Tuning a nanobody against a pyridoxamine 5'-phosphate oxidase family protein

A phenylalanine on a helix offers the one aromatic ring in a largely polar patch of our target, a pyridoxamine 5'-phosphate oxidase family protein. Loops around it supply a proline, a glutamate and an asparagine. Every structure and binding effect described here comes from computer prediction, with nothing measured at the bench.

The target sequence: MNELAKEILDTVEVGALATVNADRTPLVTPLHFARLDDSIIWISEPTARHSVNAFRSGKAEFVVWDDKKRAVFLKTNVAEVSESEKEAAMAAYKKKLPSFMPRCQNPQLYVAPIGKLDEKTTTGNWLHFIA

The starting binder, a 113-residue nanobody: DVQLQASGGGSVQAGGSLRLSCVASQNPSSFSWSGWYRQVPGSQRERVALIGEDITAYAGSVEGRFTISRDNAKNSIYLQMNNLKPEDSAVYYCRAYLGTDYWGQGTQVTVSS

Here is the predicted structure of the unmutated complex.
């Protein structure tokens, strides 16, 4: 994986997830996230609007940026973390975010692949990935 | 401990209907949420429908054709499947969440063209 992308994804704690509501209007949700291998993971309520939206389409976009104007953009898919991967995903989440407690009564782990760098849309330190 | 028993699968022609049932060992209103999933051999289970206290949600591929509901008096969660297509063929599983996940055994749905 691209080393700058890895640095941004491992350092910045909050990114923005873009999803589409049932009425086709946009929703943007800030999320604490972690990287597990070539995916990002987060914890949310399955009944939350962004979770329901991603459930409907299977699609989302994600952006994270740092204070040096460097950014990672993902055009990606959203799935629940499989049972076999839950322990690794939770460990990665806690390692990156040891002081953060998600505000969820009924937490679920979600995963979105980072995919491959899209050189056509990548500009300088604005890295675009397509899963 | 929560126990779920799924039933109602079968074979139908495209355009047909089926109703899946999931009988729970306790009142479904006690679950934080419940849902139906499906799995084609060689693939991961995919989400089909979800029901919570004030919400229902569906995968886009089934929206408008499938309806999730529950009947608390019968300890049951239902999936009404209308206008079935061959791509709906799968093993269907019910799921309930109450502090942790509980899964029913699957029921096979086969839609022939």
């Amino acid at each position: 994986m691209n080393e700058l992308a890895k640095e941004i994804l491992d350092t910045v704690e909050v990114g923005a997830l873009a999803t589409v509501n049932a009425d086709r209007t946009p929703l943007v949700t800030p999320l604490h996230f972690a990287r597990l291998d070539d995916s990002i993971i987060w914890i949310s309520e399955p009944t939350a609007r962004h979770s329901v939206n991603a459930f409907r389409s299977g699609k989302a976009e994600f952006v994270v940026w740092d204070d040096k104007k460097r950014a990672v953009f993902l055009k990606t898919n959203v799935a629940e973390v499989s049972e076999s991967e839950k322990e690794a995903a939770m460990a990665a989440y806690k390692k990156k975010l040891p002081s953060f407690m998600p505000r969820c009564q009924n937490p679920q782990l979600y995963v979105a692949p980072i995919g491959k760098l899209d050189e056509k849309t990548t500009t300088g330190n604005w890295l675009h990935f397509i899963a | 401990d929560v126990q779920l028993q799924a039933s109602g699968g079968g074979s139908v022609q495209a355009g047909g209907s089926l109703r899946l049932s999931c009988v729970a060992s306790q009142n479904p209103s006690s679950f934080s949420w419940s849902g139906w999933y499906r799995q084609v051999p060689g693939s991961q289970r995919e989400r089909v429908a979800l029901i919570g206290e004030d919400i229902t949600a569906y995968a886009g591929s089934v929206e408008g054709r499938f309806t999730i509901s529950r009947d608390n008096a019968k300890n049951s969660i239902y999936l009404q499947m209308n206008n079935l297509k061959p791509e709906d063929s799968a093993v269907y599983y019910c799921r309930a969440y109450l502090g942790t996940d509980y899964w029913g055994q699957g029921t096979q749905v086969t839609v022939s063209s």

Residues are numbered sequentially along each chain, with no antibody scheme. The nanobody has three variable loops, CDR1 to CDR3, on a supporting framework. Each round makes one or more swaps in the parent sequence, the best design so far.

Round 1 tries Y97N in CDR3, where the binder's Tyr97 rests against the target's Asn106. Checked in silico, it looks like a downgrade, and the parent stays. The shorter Asn97 only grazes Asn106. The binder's Arg47 gains hydrogen bonds to the target backbone, but its Trp33, Arg47 and Ala57 all lose some packing. Asparagine probably lacks the reach this position needs.

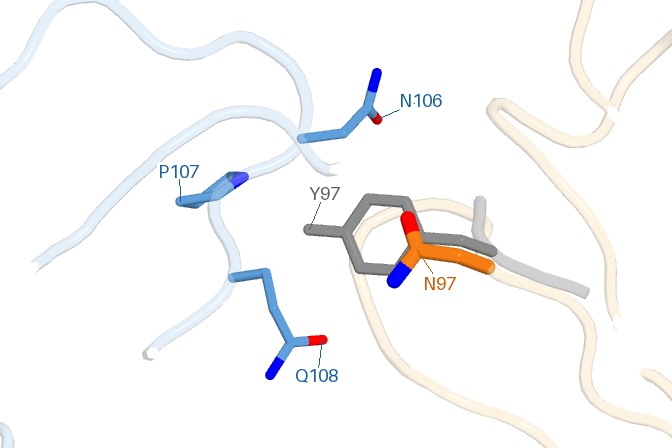
Y97N, with the old side chain in gray, the new one in orange, and target residues Asn106, Pro107 and Gln108 in blue. These views use one predicted model apiece and draw its polar contacts as dashes; the text goes by what most predictions agree on, which may be fewer bonds.

Round 2 makes D101H, replacing a CDR3 aspartate that forms a salt bridge with the target's Lys86. From what the model says, this likely diminishes binding sharply, so it is dropped. The nanobody can no longer be placed reliably on the target. Losing the negative charge may be responsible, though there are no trustworthy contacts to inspect.

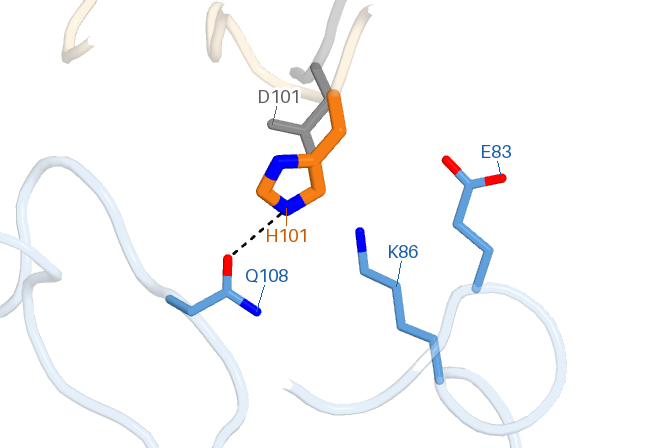
D101H beside target residues Glu83, Lys86 and Gln108.

Round 3 brings S32Q to CDR1, where Ser32 nestles against the target's Asn106 and hydrogen-bonds to it. The computed call is much weaker binding than the parent sequence, and serine stays. No dependable binding arrangement emerges. Glutamine can hydrogen-bond too, but it is plausibly too long for such close quarters.

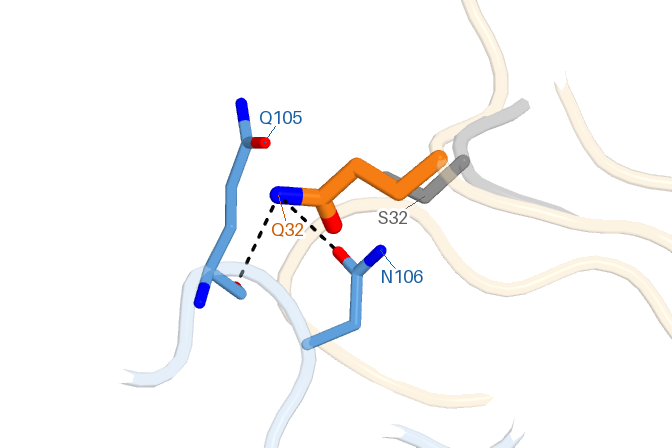
S32Q with target residues Gln105 and Asn106.

Round 4 changes all three loops with W33Y+G52S+Y97R. The binder's Trp33 lies against the target's Pro46 and Gln108, its Gly52 has no consistent partner, and its Tyr97 leans on Asn106. Checked in silico, the trio looks like a major upgrade and becomes the parent sequence.

Tyr33 keeps the contact with Pro46 and trades Gln108 for Asn106. Ser52 just brushes the target's Thr47, while Arg97 hydrogen-bonds to the target backbone at Pro107. Elsewhere, the binder's Arg47 and Trp103 gain hydrogen bonds to the Phe55 backbone and Glu83 respectively, as its Arg47, Leu50 and Ala57 shed some packing. A better fit to the Asn106 loop is a reasonable explanation, but this round alone cannot credit any one swap.

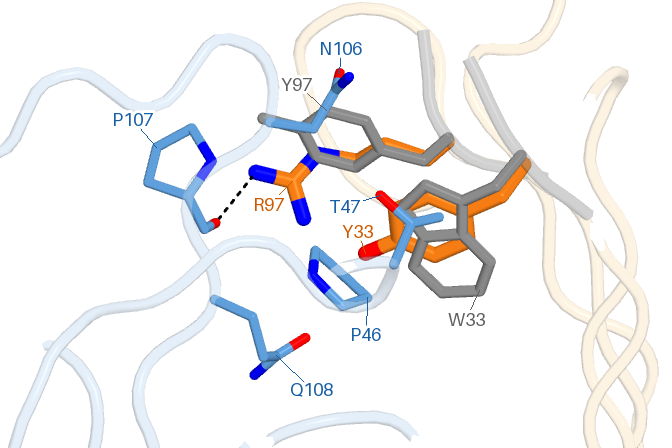
W33Y and Y97R among target residues Pro46, Thr47, Asn106, Pro107 and Gln108.

Round 5 applies Y33W, restoring tryptophan where the binder's Tyr33 meets the target's Pro46 and Asn106. The model suggests that this greatly diminishes binding, so tyrosine remains. Trp33 holds on to Pro46 only, and the binder also loses Ala57's contact with Phe55 and Trp103's bond to Glu83. This isolates position 33: with the other two swaps in place, the smaller ring seems to fit better between the proline and the asparagine.

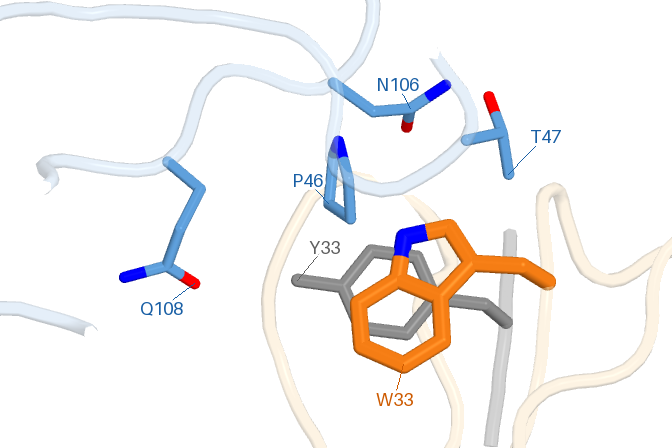
Y33W with target residues Pro46, Thr47, Asn106 and Gln108.

Round 6 tests I55V in CDR2, where Ile55 sits against the target's Thr47. Predicted binding is improved relative to the parent sequence, and the swap is carried forward. Valine, one carbon smaller, keeps the same contact, while the binder's Trp103 loses its hydrogen bond to Glu83. The contacts do not explain the gain.

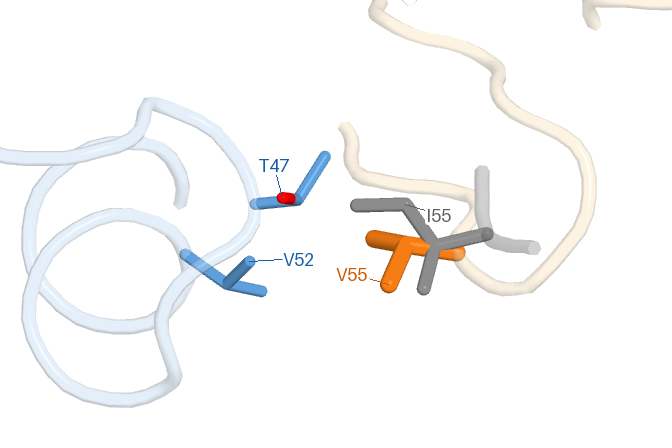
I55V next to target residues Thr47 and Val52.

Round 7 makes D101N. In the current parent, the binder's Asp101 lies near the target's Glu83, another negative charge. In silico, the swap looks like a steep downgrade and is discarded. Asn101 makes only glancing contact with Glu83 and Lys86. Removing a repulsion might have been expected to help, yet both histidine and asparagine fare poorly here. The aspartate may matter for longer-range attraction to Lys86 or for the shape of CDR3.

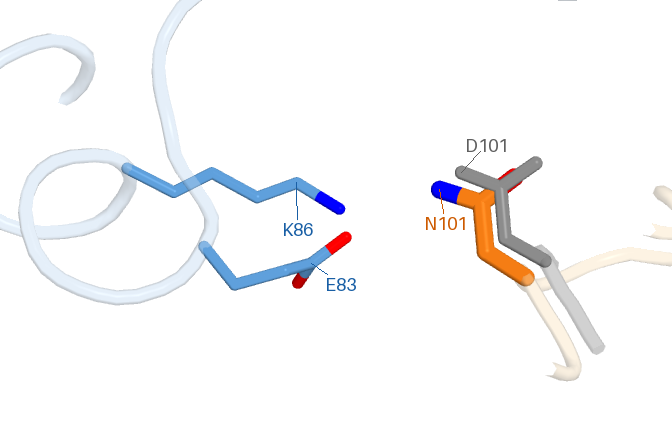
D101N near target residues Glu83 and Lys86.

Round 8 tries L50S in CDR2, where Leu50 presses against the target's Phe55. Going by the model, it likely diminishes binding severely, and leucine is kept. The prediction settles on no reliable complex. A small, polar serine is presumably a poor substitute for a hydrocarbon side chain that shields an aromatic ring from water.

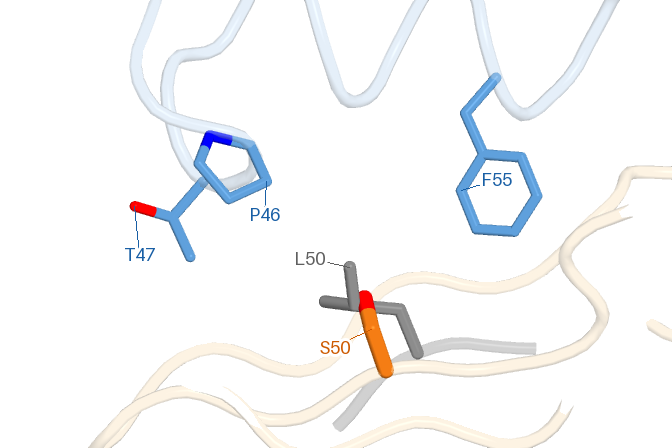
L50S with target residues Pro46, Thr47 and Phe55.

Round 9 combines S32T+L50A+R97N. In the parent, Ser32 hydrogen-bonds to the target's Asn106, Leu50 contacts Phe55, and Arg97 lies along Asn106 while bonding to the Pro107 backbone. The computed call is greatly weakened binding, so none of the swaps is kept. Thr32 touches Asn106 without the hydrogen bond, Ala50 still meets Phe55, and Asn97 leaves its loop partners to skim the target's Lys86. New links from the binder's Glu63 to Arg56 and Thr100 to Glu83 do not compensate. A looser hold on the Asn106 loop may be the cost, though the swaps cannot be judged separately.

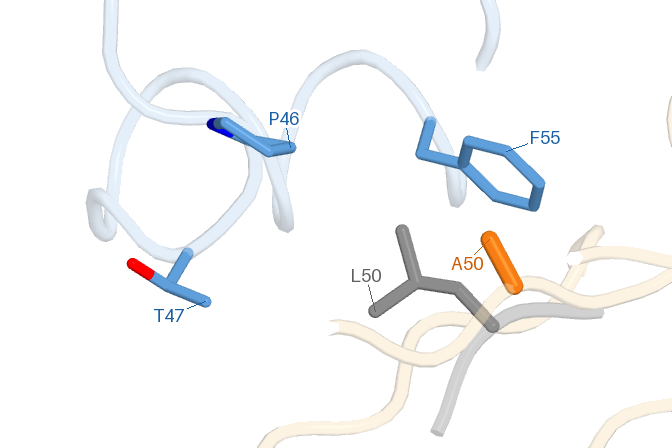
L50A with target residues Pro46, Thr47 and Phe55.

Round 10 makes R97M alone, at the binder arginine that engages the target's Asn106 and Pro107. Checked computationally, it looks like a large downgrade, and arginine stays. Methionine preserves the packing against Asn106 but cannot donate a hydrogen bond to the Pro107 backbone. Together with the asparagine results, this suggests that the position needs both length and a hydrogen-bonding tip, perhaps a charged one.

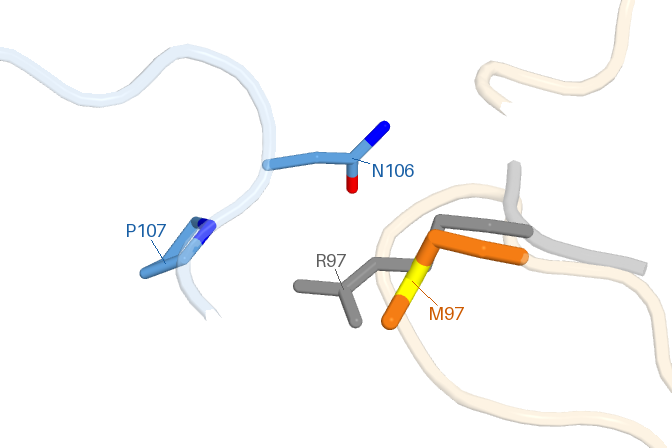
R97M beside target residues Asn106 and Pro107.

Round 11 tests A59G, at a CDR2 alanine in only light contact with the target's Phe55 and Arg56. From what the model says, binding likely falls a long way, so the parent stands. Gly59 brushes the same residues, leaving no explanation in the contacts. Glycine's extra flexibility might unsettle the neighboring Gly60, whose backbone bonds to that of the target's Arg56.

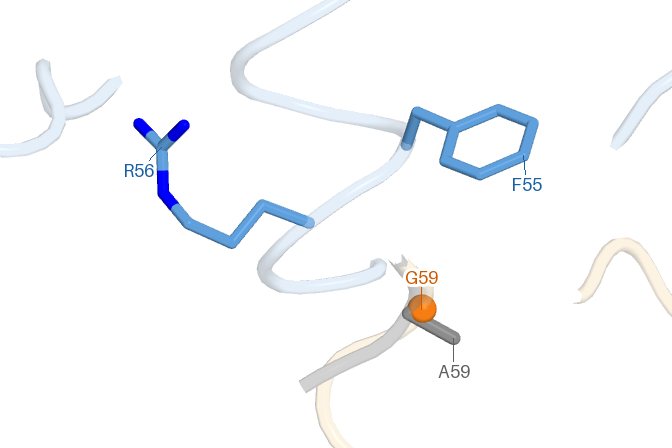
A59G with target residues Phe55 and Arg56.

Round 12 tries L50R, putting a long, charged side chain where the binder's leucine meets the target's Phe55. Predicted binding is far weaker than the parent's, and the swap is set aside. Arg50 nevertheless contacts both Pro46 and Phe55 and forms a salt bridge with Glu80. The binder's Glu63 also pairs with Arg56, and its Arg97 bonds to Gln108. These added contacts do not account for the outcome. Perhaps tucking a bulky charge against a hydrophobic surface costs more than they repay.

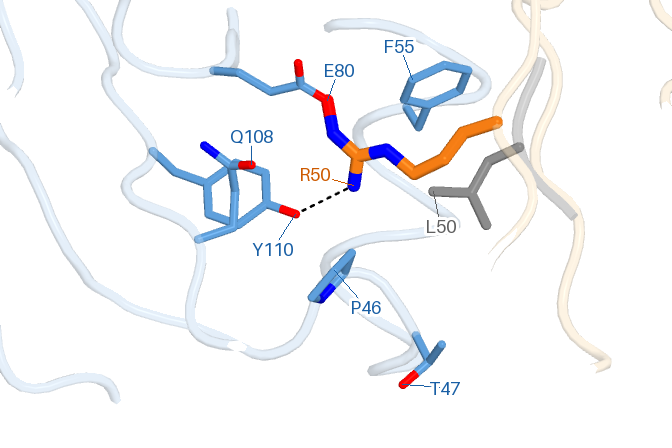
L50R among target residues Pro46, Thr47, Phe55, Glu80, Gln108 and Tyr110.

Round 13 combines Y33L+L50P+D101E. Beforehand, the binder's Tyr33 touches the target's Pro46 and Asn106, Leu50 touches Phe55, and Asp101 sits near Glu83. In silico, the set looks like a heavy downgrade and is dropped. The model finds no convincing placement, so new contacts cannot be read. Proline could distort the backbone at position 50, but the lost ring or the longer acid could also contribute.

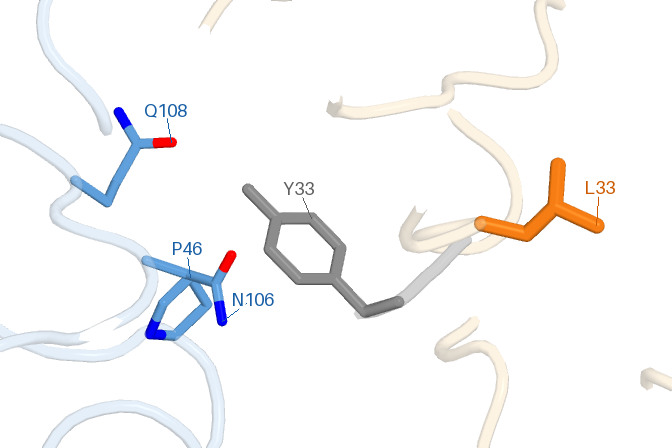
Y33L, laid onto the earlier design's pose, with target residues Pro46, Asn106 and Gln108.

Round 14 makes Y33M+S52R+Y58E. The binder's Tyr33 rests on Pro46 and Asn106, while in CDR2 Ser52 skims the target's Thr47 and Tyr58 skims Phe55 and Arg56. The model indicates that this likely diminishes binding greatly, and the parent is retained.

Met33 and Glu58 keep their predecessors' partners. Arg52 lies against Thr47, forms a salt bridge with the target's Glu45 and hydrogen-bonds to Gln105. In the framework, however, Tyr37 lets go of the target's Glu80, and Arg47 shifts from the Phe55 backbone to Glu80 and Gln108. That rearrangement, or the loss of two aromatic rings, may outweigh the additions, but no single swap can be blamed.

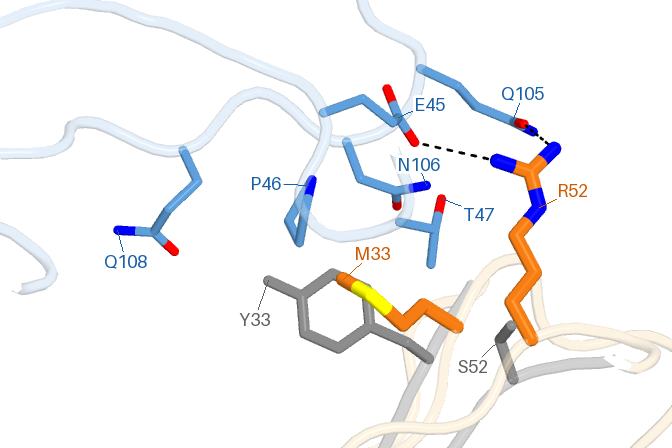
Y33M and S52R with target residues Glu45, Pro46, Thr47, Gln105, Asn106 and Gln108.

Round 15 tests R95H in CDR3, where Arg95 forms a salt bridge with the target's Glu80 and a hydrogen bond with Gln108. The computed call is improved binding, and this becomes the parent sequence. His95 has no lasting contact with the target. Instead, the binder's Arg47 takes up the salt bridge to Glu80, its Gln44 meets Ser82, and its Ala57 regains Val52. In exchange, Arg47 gives up its bond to the Phe55 backbone, and Tyr37 and Leu50 lose some packing. The benefit seems indirect: withdrawing one arginine may let another serve Glu80 from a better position.

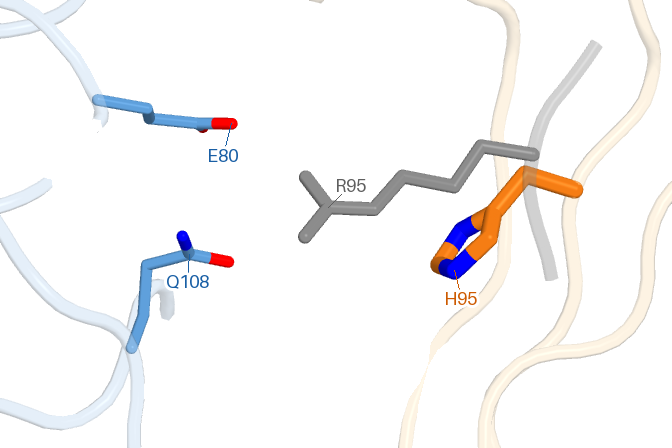
R95H with target residues Glu80 and Gln108.

Round 16 tries L50T, at a binder leucine that now only grazes the target's Pro46, Thr47 and Phe55. Checked in silico, it looks like a major downgrade, so leucine stays. The variant has no reliable docked position. Every replacement tried here is smaller, more polar or more constraining, which suggests that leucine's hydrophobic bulk fills space or supports neighboring binder residues even when direct contact is light.

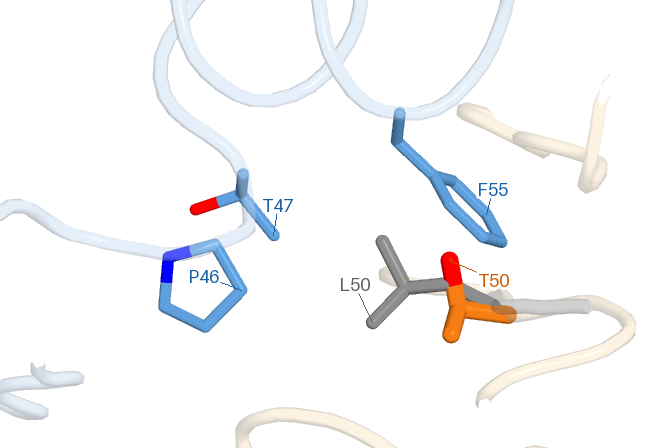
L50T, laid onto the earlier design's pose, with target residues Pro46, Thr47 and Phe55.

Round 17 makes S34A, at a CDR1 serine with no regular partner on the target. From what the model says, it likely has little or no effect on binding, and the parent is unchanged. Ala34 also stays clear of the target, so the missing hydroxyl appears to matter little.

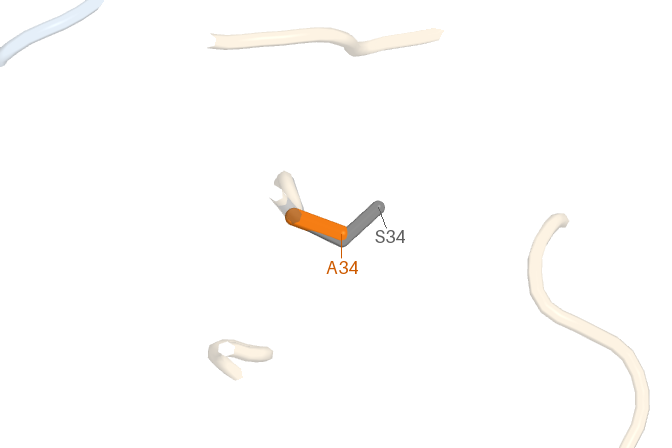
S34A, with no target residue close enough to be drawn.

The best design overall is the one from round 15, carrying W33Y+G52S+I55V+R95H+Y97R. It is predicted to bind far better than the starting nanobody, and its interface is modelled with confidence.

Its sequence: DVQLQASGGGSVQAGGSLRLSCVASQNPSSFSYSGWYRQVPGSQRERVALISEDVTAYAGSVEGRFTISRDNAKNSIYLQMNNLKPEDSAVYYCHARLGTDYWGQGTQVTVSS

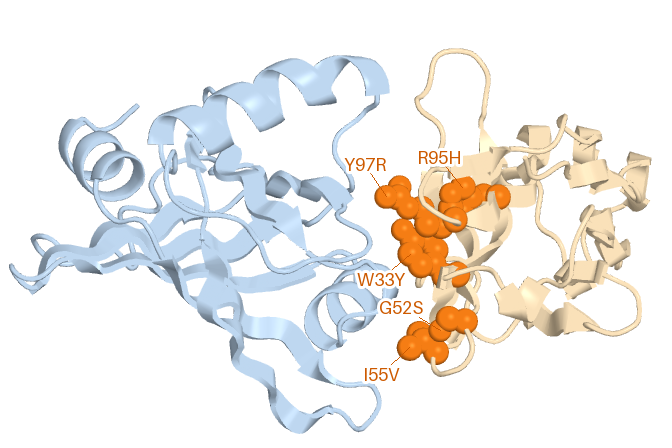
The whole final complex, with the target in pale blue, the binder in pale orange, and side chains that differ from the start as orange spheres.

At the target's Asn106 loop, the predictions favor a small hydrogen-bonding serine at binder position 32, a tyrosine at 33 that also covers Pro46 and Thr47, and a long arginine at 97, which in the final design bonds to Asn106 itself. Around the target's Thr47, Val52 and Phe55, they favor modest hydrophobic side chains: the binder's Leu50, Val55, Ala57 and Ala59. The framework carries much of the rest, with Tyr37 and Arg47 holding the target's Glu80, Gln44 meeting Ser82, and Gly60 and Glu63 meeting Arg56, although these positions and Ala57 are never varied. In CDR3, histidine is preferred to arginine at 95, and aspartate is worth keeping at 101.

The predictions argue against enlarging position 32, tryptophan at 33, a polar or charged residue at 50, glycine at 59, a short or nonpolar side chain at 97, and removing the charge at 101. They also give no reason to chase salt bridges for their own sake, since several variants that add them are predicted to bind much worse.